Antibody Fv design against a predicted pPIWI-associating nuclease group 2 domain-containing protein

The target is a predicted pPIWI-associating nuclease group 2 domain-containing protein from Alphaproteobacteria, possibly a single domain of it.

Target sequence: MSEIDEEKAQDLKERIVRILRATDVSTTDAWQDLSVLSFNTVVDSLETFEDEIFVTDKHFFGPILWHVTLNYDDDDGGITISESFPGKFEGELSDDGGTITVSQVTADTSSFYK

Starting Fv, with each chain numbered sequentially: VH: QVQLQQSGPEDVKPGASVKISCKASGYSSSFSRAHWNWVKQSPGKGLEWLAHIFSESNKHYNPSLKSRATLTVDKSSSTVYLELRSLTSEDSSVYYCARKDVLGEGKYMDYWGQGTTVTVSS VL: DIVMTQTPSSLPVSLGDQASISCRSSQSLLIPQGITFLEWYLQKPGQSPKLLIYKLSNRASGVPDRFSGSGSGTDFTLKISRVEAEDLGIYYCFQTLQVPYTFGAGTKLELK

Structure prediction before any mutation:
Amino acid sequence: MSEIDEEKAQDLKERIVRILRATDVSTTDAWQDLSVLSFNTVVDSLETFEDEIFVTDKHFFGPILWHVTLNYDDDDGGITISESFPGKFEGELSDDGGTITVSQVTADTSSFYK
Amino acid sequence: QVQLQQSGPEDVKPGASVKISCKASGYSSSFSRAHWNWVKQSPGKGLEWLAHIFSESNKHYNPSLKSRATLTVDKSSSTVYLELRSLTSEDSSVYYCARKDVLGEGKYMDYWGQGTTVTVSS
Amino acid sequence: DIVMTQTPSSLPVSLGDQASISCRSSQSLLIPQGITFLEWYLQKPGQSPKLLIYKLSNRASGVPDRFSGSGSGTDFTLKISRVEAEDLGIYYCFQTLQVPYTFGAGTKLELK
Repeated sequence: MSEIDEEKAQDLKERIVRILRATDVSTTDAWQDLSVLSFNTVVDSLETFEDEIFVTDKHFFGPILWHVTLNYDDDDGGITISESFPGKFEGELSDDGGTITVSQVTADTSSFYK
Repeated sequence: QVQLQQSGPEDVKPGASVKISCKASGYSSSFSRAHWNWVKQSPGKGLEWLAHIFSESNKHYNPSLKSRATLTVDKSSSTVYLELRSLTSEDSSVYYCARKDVLGEGKYMDYWGQGTTVTVSS
Repeated sequence: DIVMTQTPSSLPVSLGDQASISCRSSQSLLIPQGITFLEWYLQKPGQSPKLLIYKLSNRASGVPDRFSGSGSGTDFTLKISRVEAEDLGIYYCFQTLQVPYTFGAGTKLELK
């Protein structure tokens, strides 16, 4: 792989990360698993791992990490817990490579339950 | 197998700063997927959790540090740092780093460094 | 801050004895999902702490089955069914429910 090809791949990964960070979590499958963890789950941030993004043909995928605040707001006041959960994303490039579409964003919350 | 190697002992005067390092080895890609914790142990006293860092945007400090501490990570060297400023004799302790894997089950501090002794004396 | 109170501070035993170490939290560590955020650590002389138990009752990898953890939302017990020489040291309970995470003061398990 030439140095030019490596620069193009790195630029693509940076663009993918930018799109992921702009994604509204409430529209993703990840929210289905995150939102049920507490009475008011707040996504504080999403971490990405550029070195672990893979691109094959027009398809890309990679890991993410969700940092969340879990709120258990009952009669005795609130309990606030900070947690982190792994997830993954995948998506597609358009035929001309100009459009990046993230098609799946997930969270794996199984560690919360054991 | 993960190994955590801490920097050597520090003997400093009140008011000084120290920067303790914790270098991880024995894994390739999992360094960036862990909370790195710091725990203090004073002579004749128990353990005190000080702080943890995942990234520059995700870190938490024990209020007992009174904003005198800074955690940083250097992914290229697989090293985490604890900087403590405005030291007093109460900061004389052994400082441990410990890894908490956020991708595995359990989410506990599974690997610990050997400890770094900091002595603050006039 | 959640205060963790350990008793006793020192527990003299003979090898082969059963030992019990108590820990109490100032607020419940149990959440509605049925998870209790309590851990137990052992620190042997001259060594770093080692995890024994997480989430109240789960033994970490490599921890012998003579160690067991149990409890309620605020009252916790670590039991050692038959104390061996390698079990001697200081035991700490630790809550991971809320920052700042907090340890108990420790229980020293030592020979009579």

All structures and binding outcomes here are computed, and none comes from an experiment.

1. VH F54H with VH M109K is predicted to weaken binding, so the starting design remains the template. VH Phe54 packs against target Glu47, Leu65 and His67, while VH Met109 has no steady target contact. The variant cannot be placed reliably on the target. Histidine may be too polar for the leucine, or the new lysine may disturb CDR-H3.

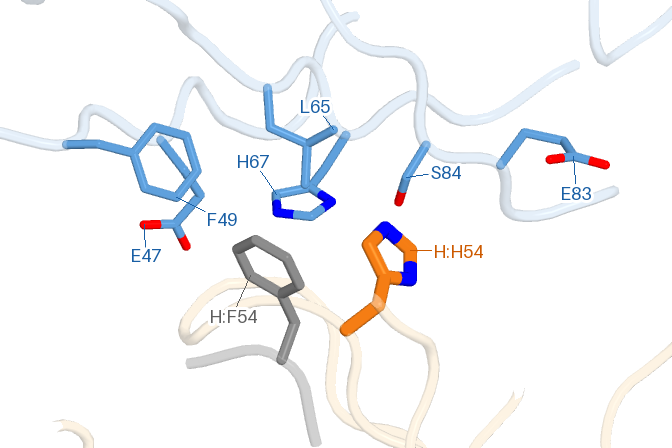
VH F54H overlaid on the earlier pose near target Glu47, Leu65 and His67, with the old side chain gray, the new one orange and target residues blue. Only one of the repeated predictions is pictured each time, with dashes for its possible hydrogen bonds; the description keeps to bonds found in a majority of the models.

2. The combination of VH S29N, VL K55R and VL Y101N scores below the template. VL Lys55 hydrogen-bonds to the backbone of target Ser111, whereas VH Ser29 and VL Tyr101 only graze target Glu52 and Ser82, respectively. Arginine keeps the charge but may fit that bond less well. The variant's pose is too uncertain to assign a cause.

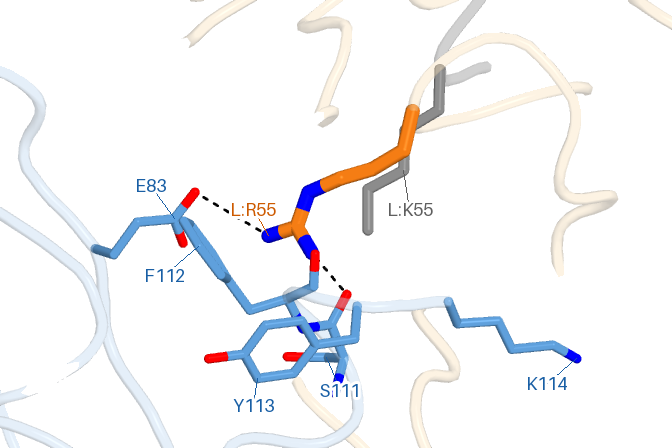
VL K55R beside target Ser111, Phe112, Tyr113 and Lys114.

3. With VH R33F, VH F54H and VL I35G, predicted binding is reduced. In the template, VH Arg33 lies against target Phe49 and forms a salt bridge with Glu52, and VL Ile35 packs on target Phe112. Glycine removes that nonpolar side chain, and the VH Phe54 ring is again replaced. No reliable pose emerges to separate these effects.

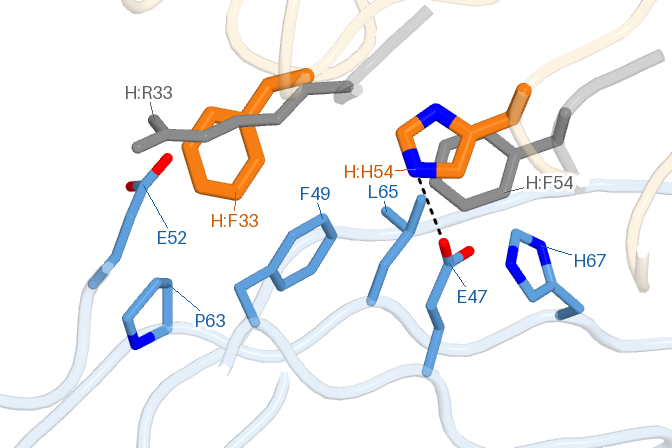
VH F54H and VH R33F among target Glu47, Phe49, Glu52, Leu65 and His67.

4. VH R33F alone is predicted to strengthen binding, and this variant becomes the template. Phenylalanine gives up the salt bridge to target Glu52, but keeps Phe49 and adds packing on Pro63 and Leu65. Covering this nonpolar patch appears to be worth more than the ion pair. The loss in variant 3 therefore probably involves the other substitutions.

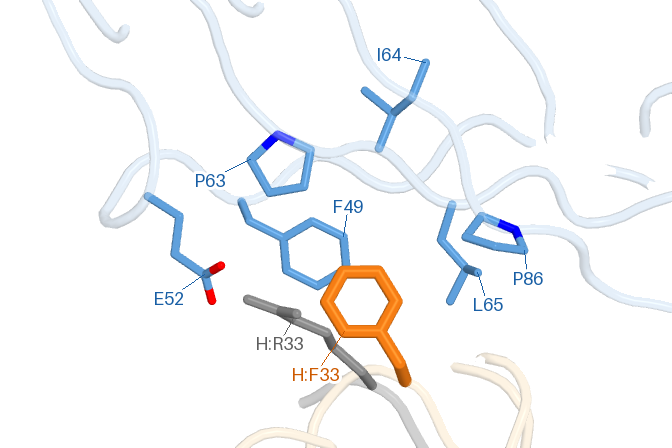
VH R33F with target Phe49, Glu52, Pro63 and Leu65.

5. VL P32V together with VL F37V is expected to reduce affinity sharply. VL Pro32 rests on target Tyr72, and VL Phe37 packs against target Ile81 and Phe112. The variant has no dependable pose. Valine may be too short to replace the aromatic ring, and removing proline may loosen CDR-L1.

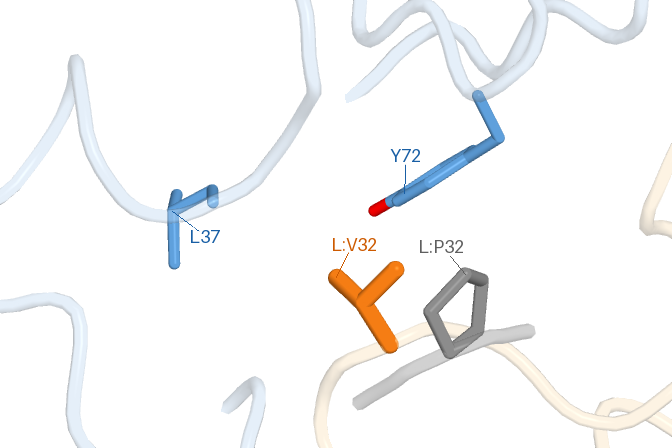
VL P32V near target Leu37 and Tyr72.

6. For VH S32M with VH K107H, predicted binding is improved, and both enter the template. Methionine keeps the serine's contact with target Phe49. VH Lys107, which by now only brushes target Ser111, gives way to a histidine that hydrogen-bonds to Glu83 and Ser111 and packs against both and Phe85. VH Lys100 also gains a salt bridge to target Glu83. A compact polar ring seems to suit this mixed surface, although neither substitution is tested alone.

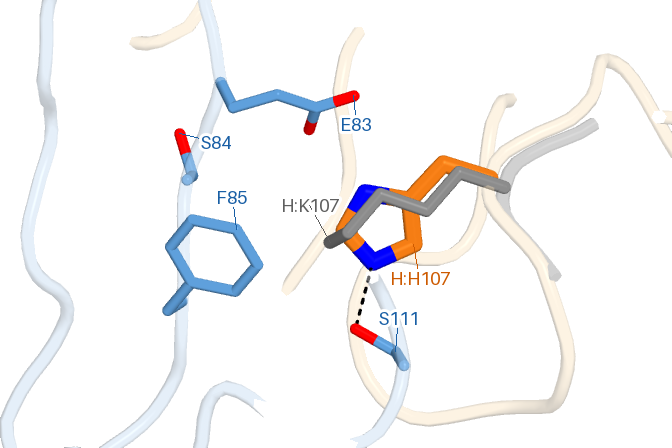
VH K107H with target Glu83, Phe85 and Ser111.

7. VH M32R is predicted to be damaging, and methionine stays. Arginine still packs on target Phe49 and adds salt bridges to Asp51 and Glu52, while VH His107 loses its packing on target Glu83. The contacts do not readily explain the result, though exposed ion pairs often gain little once the cost of shedding water is paid.

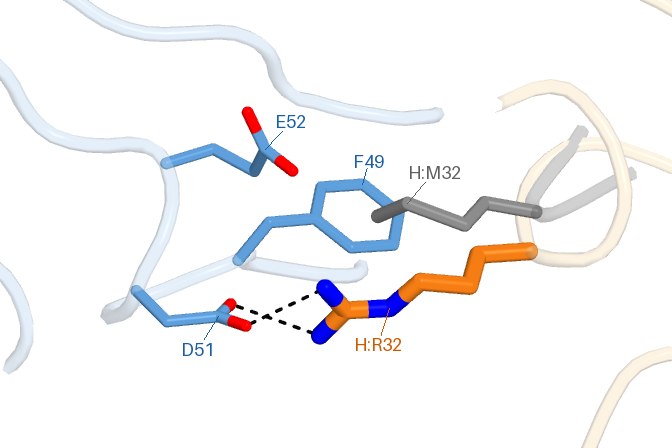
VH M32R beside target Phe49, Asp51 and Glu52.

8. The variant carrying VH F33H, VH K100A and VL F37V scores far below the template. It alters VH Phe33, which covers target Phe49, Pro63, Leu65 and Pro86, removes the VH Lys100 salt bridge to target Glu83, and shortens VL Phe37. Its placement is uncertain, and any of these could matter. VL F37V is shared with the large loss in variant 5, which casts suspicion on it without isolating it.

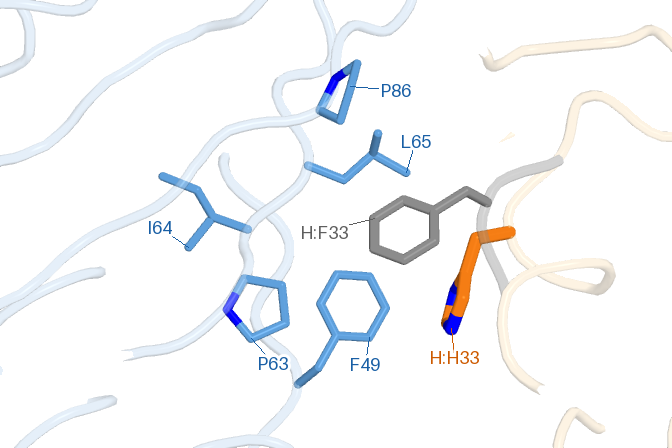
VH F33H overlaid on the earlier pose, with target Phe49, Pro63, Leu65 and Pro86.

9. VH N58K is expected to enhance affinity and is carried forward. Asparagine makes only glancing contact with target Asp44 and His67. Lysine forms a salt bridge with Asp44 and hydrogen-bonds to Thr69 and the Val68 backbone, and VH Phe33 gains packing on target Ile64. The longer side chain probably helps by placing its positive charge among oxygen atoms that asparagine cannot engage.

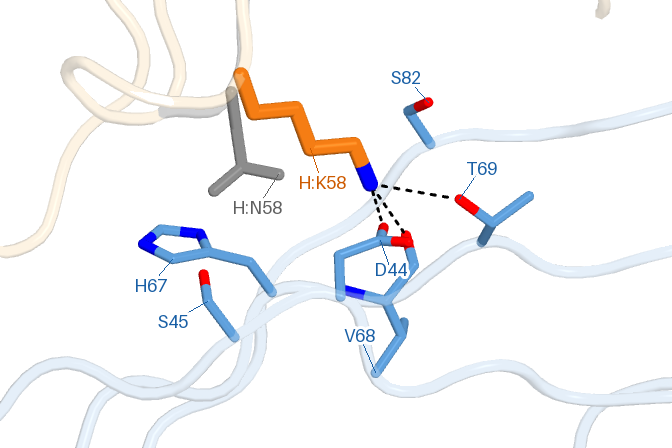
VH N58K with target Asp44, His67, Val68 and Thr69.

10. Together, VH M32R, VH F54Q and VH L103T score above the template and are all adopted. VH Phe54, now lying against target Ser82 and Glu83, becomes a glutamine that packs on Ser82 and hydrogen-bonds to its side chain and backbone. VH Lys58 also gains a bond to that serine. VH Arg32 pairs with target Asp51 and Glu52, and VH Thr103 keeps the leucine's contact with target Pro86. Since M32R alone is unfavorable in variant 7, the polar network around Ser82 is a plausible source of the gain, but the template has changed since then and no substitution is isolated.

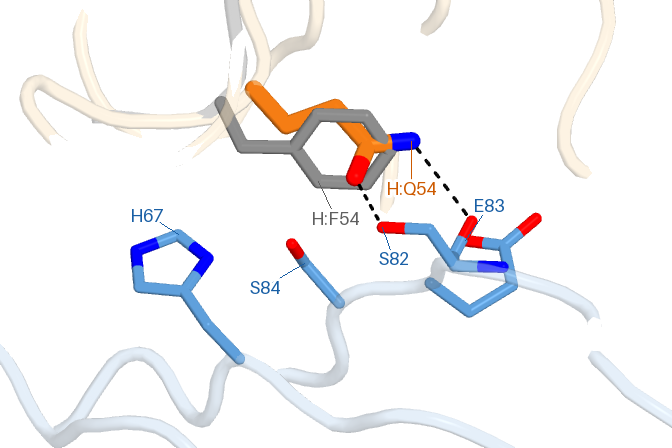
VH F54Q near target Ser82, Glu83 and Ser84.

11. VH R32T is predicted to weaken binding, so arginine is retained. Threonine still touches target Phe49 but loses the salt bridges to Asp51 and Glu52. Charge alone is an incomplete explanation, given that methionine scores above arginine in variant 7. A long side chain beside Phe49 may be the common requirement, with the value of its charge depending on context.

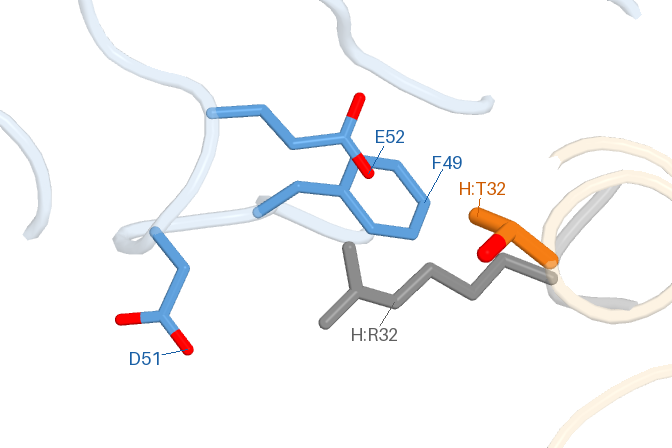
VH R32T beside target Phe49, Asp51 and Glu52.

12. With VH G104A, predicted binding is essentially unchanged, and the template keeps glycine. Glycine lies at the fringe of target Ser111 and Lys114. Alanine packs on target Asp108 and bonds to Lys114 through its own backbone. There seems to be room for a methyl group, but these contacts bring no clear benefit.

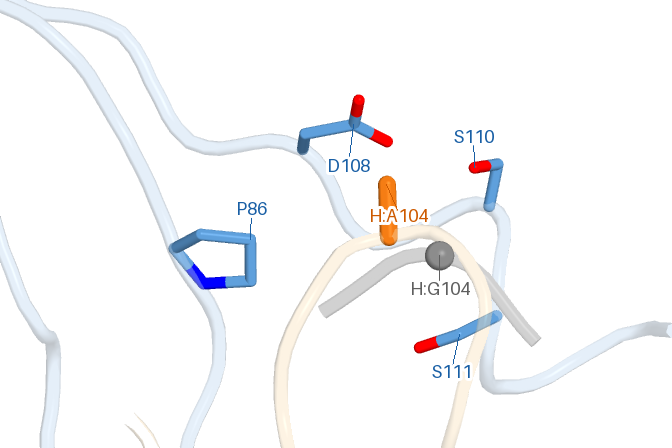
VH G104A near target Asp108, Ser110 and Ser111.

13. VL Q33P is predicted to be tolerated, with no advantage that would change the template. Glutamine hydrogen-bonds to the backbone of target Leu37 and packs on Tyr113, whereas proline packs on Tyr72. VL Ile31 gains contact with target Ile81, and VH Phe33 loses target Ile64. The gains and losses may cancel, and the hydrogen bond appears dispensable.

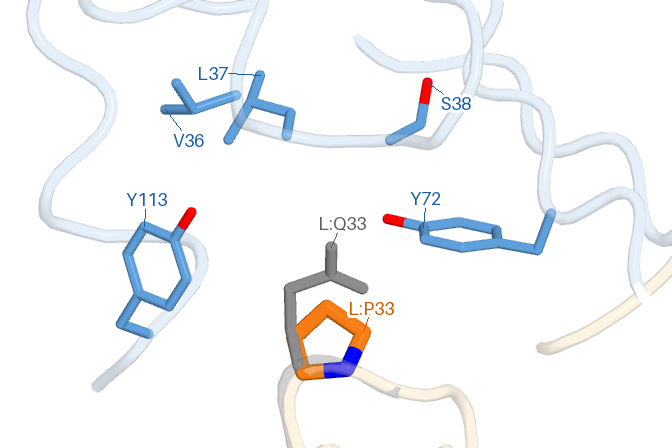
VL Q33P with target Leu37, Tyr72 and Tyr113.

14. Combining VL I31T, VL P32D and VL Q33P is expected to reduce affinity. VL Ile31 packs on target Tyr72 and Phe112, but threonine holds no steady contact. Aspartate scarcely reaches the Tyr72 ring on which VL Pro32 rests. VL Pro33 packs on target Phe112 and Tyr113, and VH Phe33 again loses target Ile64. As Q33P alone is neutral, the likely cause is placing polar side chains at positions 31 and 32, against an aromatic surface.

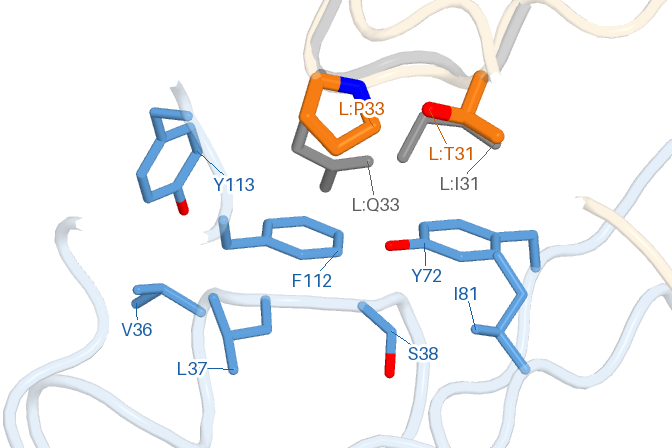
VL Q33P and VL I31T among target Leu37, Tyr72, Phe112 and Tyr113.

15. VH E56D scores below the template. Glutamate has no steady target contact, and aspartate only skims target Glu47, but the neighbors rearrange. VH Ser55 trades packing on target His67 for a hydrogen bond to Glu47, and VH Ser57 takes over His67. VH Gln54 loses packing on target Ser82, as does VH Phe33 on target Ile64. The shorter acid may act indirectly, by shifting CDR-H2.

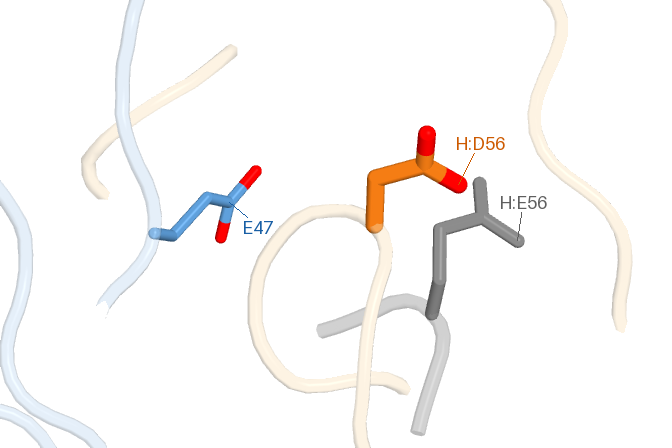
VH E56D near target Glu47, with the old binder overlaid on the new pose.

16. VH T103L, VL I31L and VL Q98I leave predicted binding about the same and are not adopted. VH Leu103 packs on target Pro86, as threonine does. VL Leu31 keeps target Tyr72 and Phe112 and adds Ile81, which VL Phe37 loses. VL Ile98 packs on target Ile79, which glutamine only grazes. Nonpolar contact seems largely redistributed, although opposing effects could be hidden.

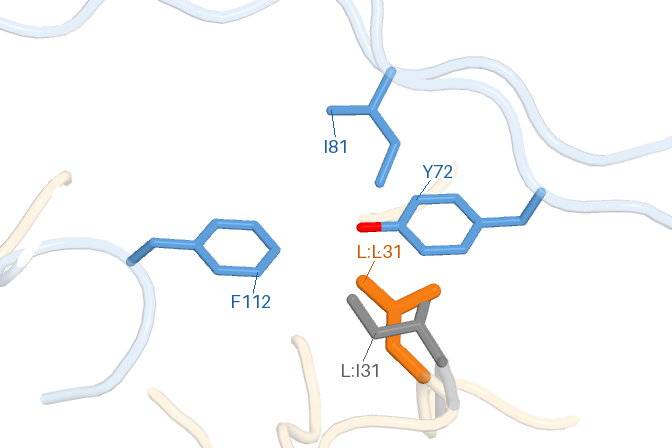
VL I31L with target Tyr72, Ile81 and Phe112.

The best design overall is variant 10, which carries VH S32R, R33F, F54Q, N58K, L103T and K107H with an unchanged VL. It scores far above the starting design, and its interface is modelled with confidence.

Final sequence: VH: QVQLQQSGPEDVKPGASVKISCKASGYSSSFRFAHWNWVKQSPGKGLEWLAHIQSESKKHYNPSLKSRATLTVDKSSSTVYLELRSLTSEDSSVYYCARKDVTGEGHYMDYWGQGTTVTVSS VL: DIVMTQTPSSLPVSLGDQASISCRSSQSLLIPQGITFLEWYLQKPGQSPKLLIYKLSNRASGVPDRFSGSGSGTDFTLKISRVEAEDLGIYYCFQTLQVPYTFGAGTKLELK

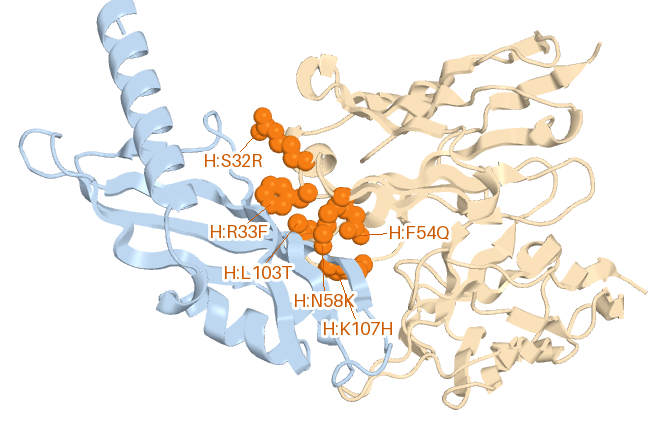
The whole final complex, with the target pale blue, the binder pale orange and side chains that differ from the start as orange spheres.

Against this target, the predictions favor nonpolar cover on two patches, with well-placed polar groups between them. The patch formed by target Phe49, Pro63, Ile64, Leu65 and Pro86 prefers phenylalanine to arginine at VH 33. The other, comprising target Tyr72, Ile79, Ile81, Phe112 and Tyr113, is served by VL Ile31, Pro32, Ile35, Phe37 and Leu97.

Among polar positions, the clearest preference is for lysine at VH 58, reaching target Asp44, Val68 and Thr69. VH Gln54 at target Ser82, and VH His107 with Lys100 around target Glu83, are supported only through combined substitutions. VH 32 appears to favor a long side chain beside target Phe49, and VL Lys55 supplies hydrogen bonds to the backbone at the target's C-terminal end. VL 33 and VH 104 tolerate the changes tried.

The predictions argue against threonine at VH 32, aspartate at VH 56 and polar residues at VL 31 and 32 together. Valine at VL 37 and histidine at VH 54 are also suspect, though each appears only in combinations. Extra contacts, even salt bridges, do not by themselves ensure better predicted binding.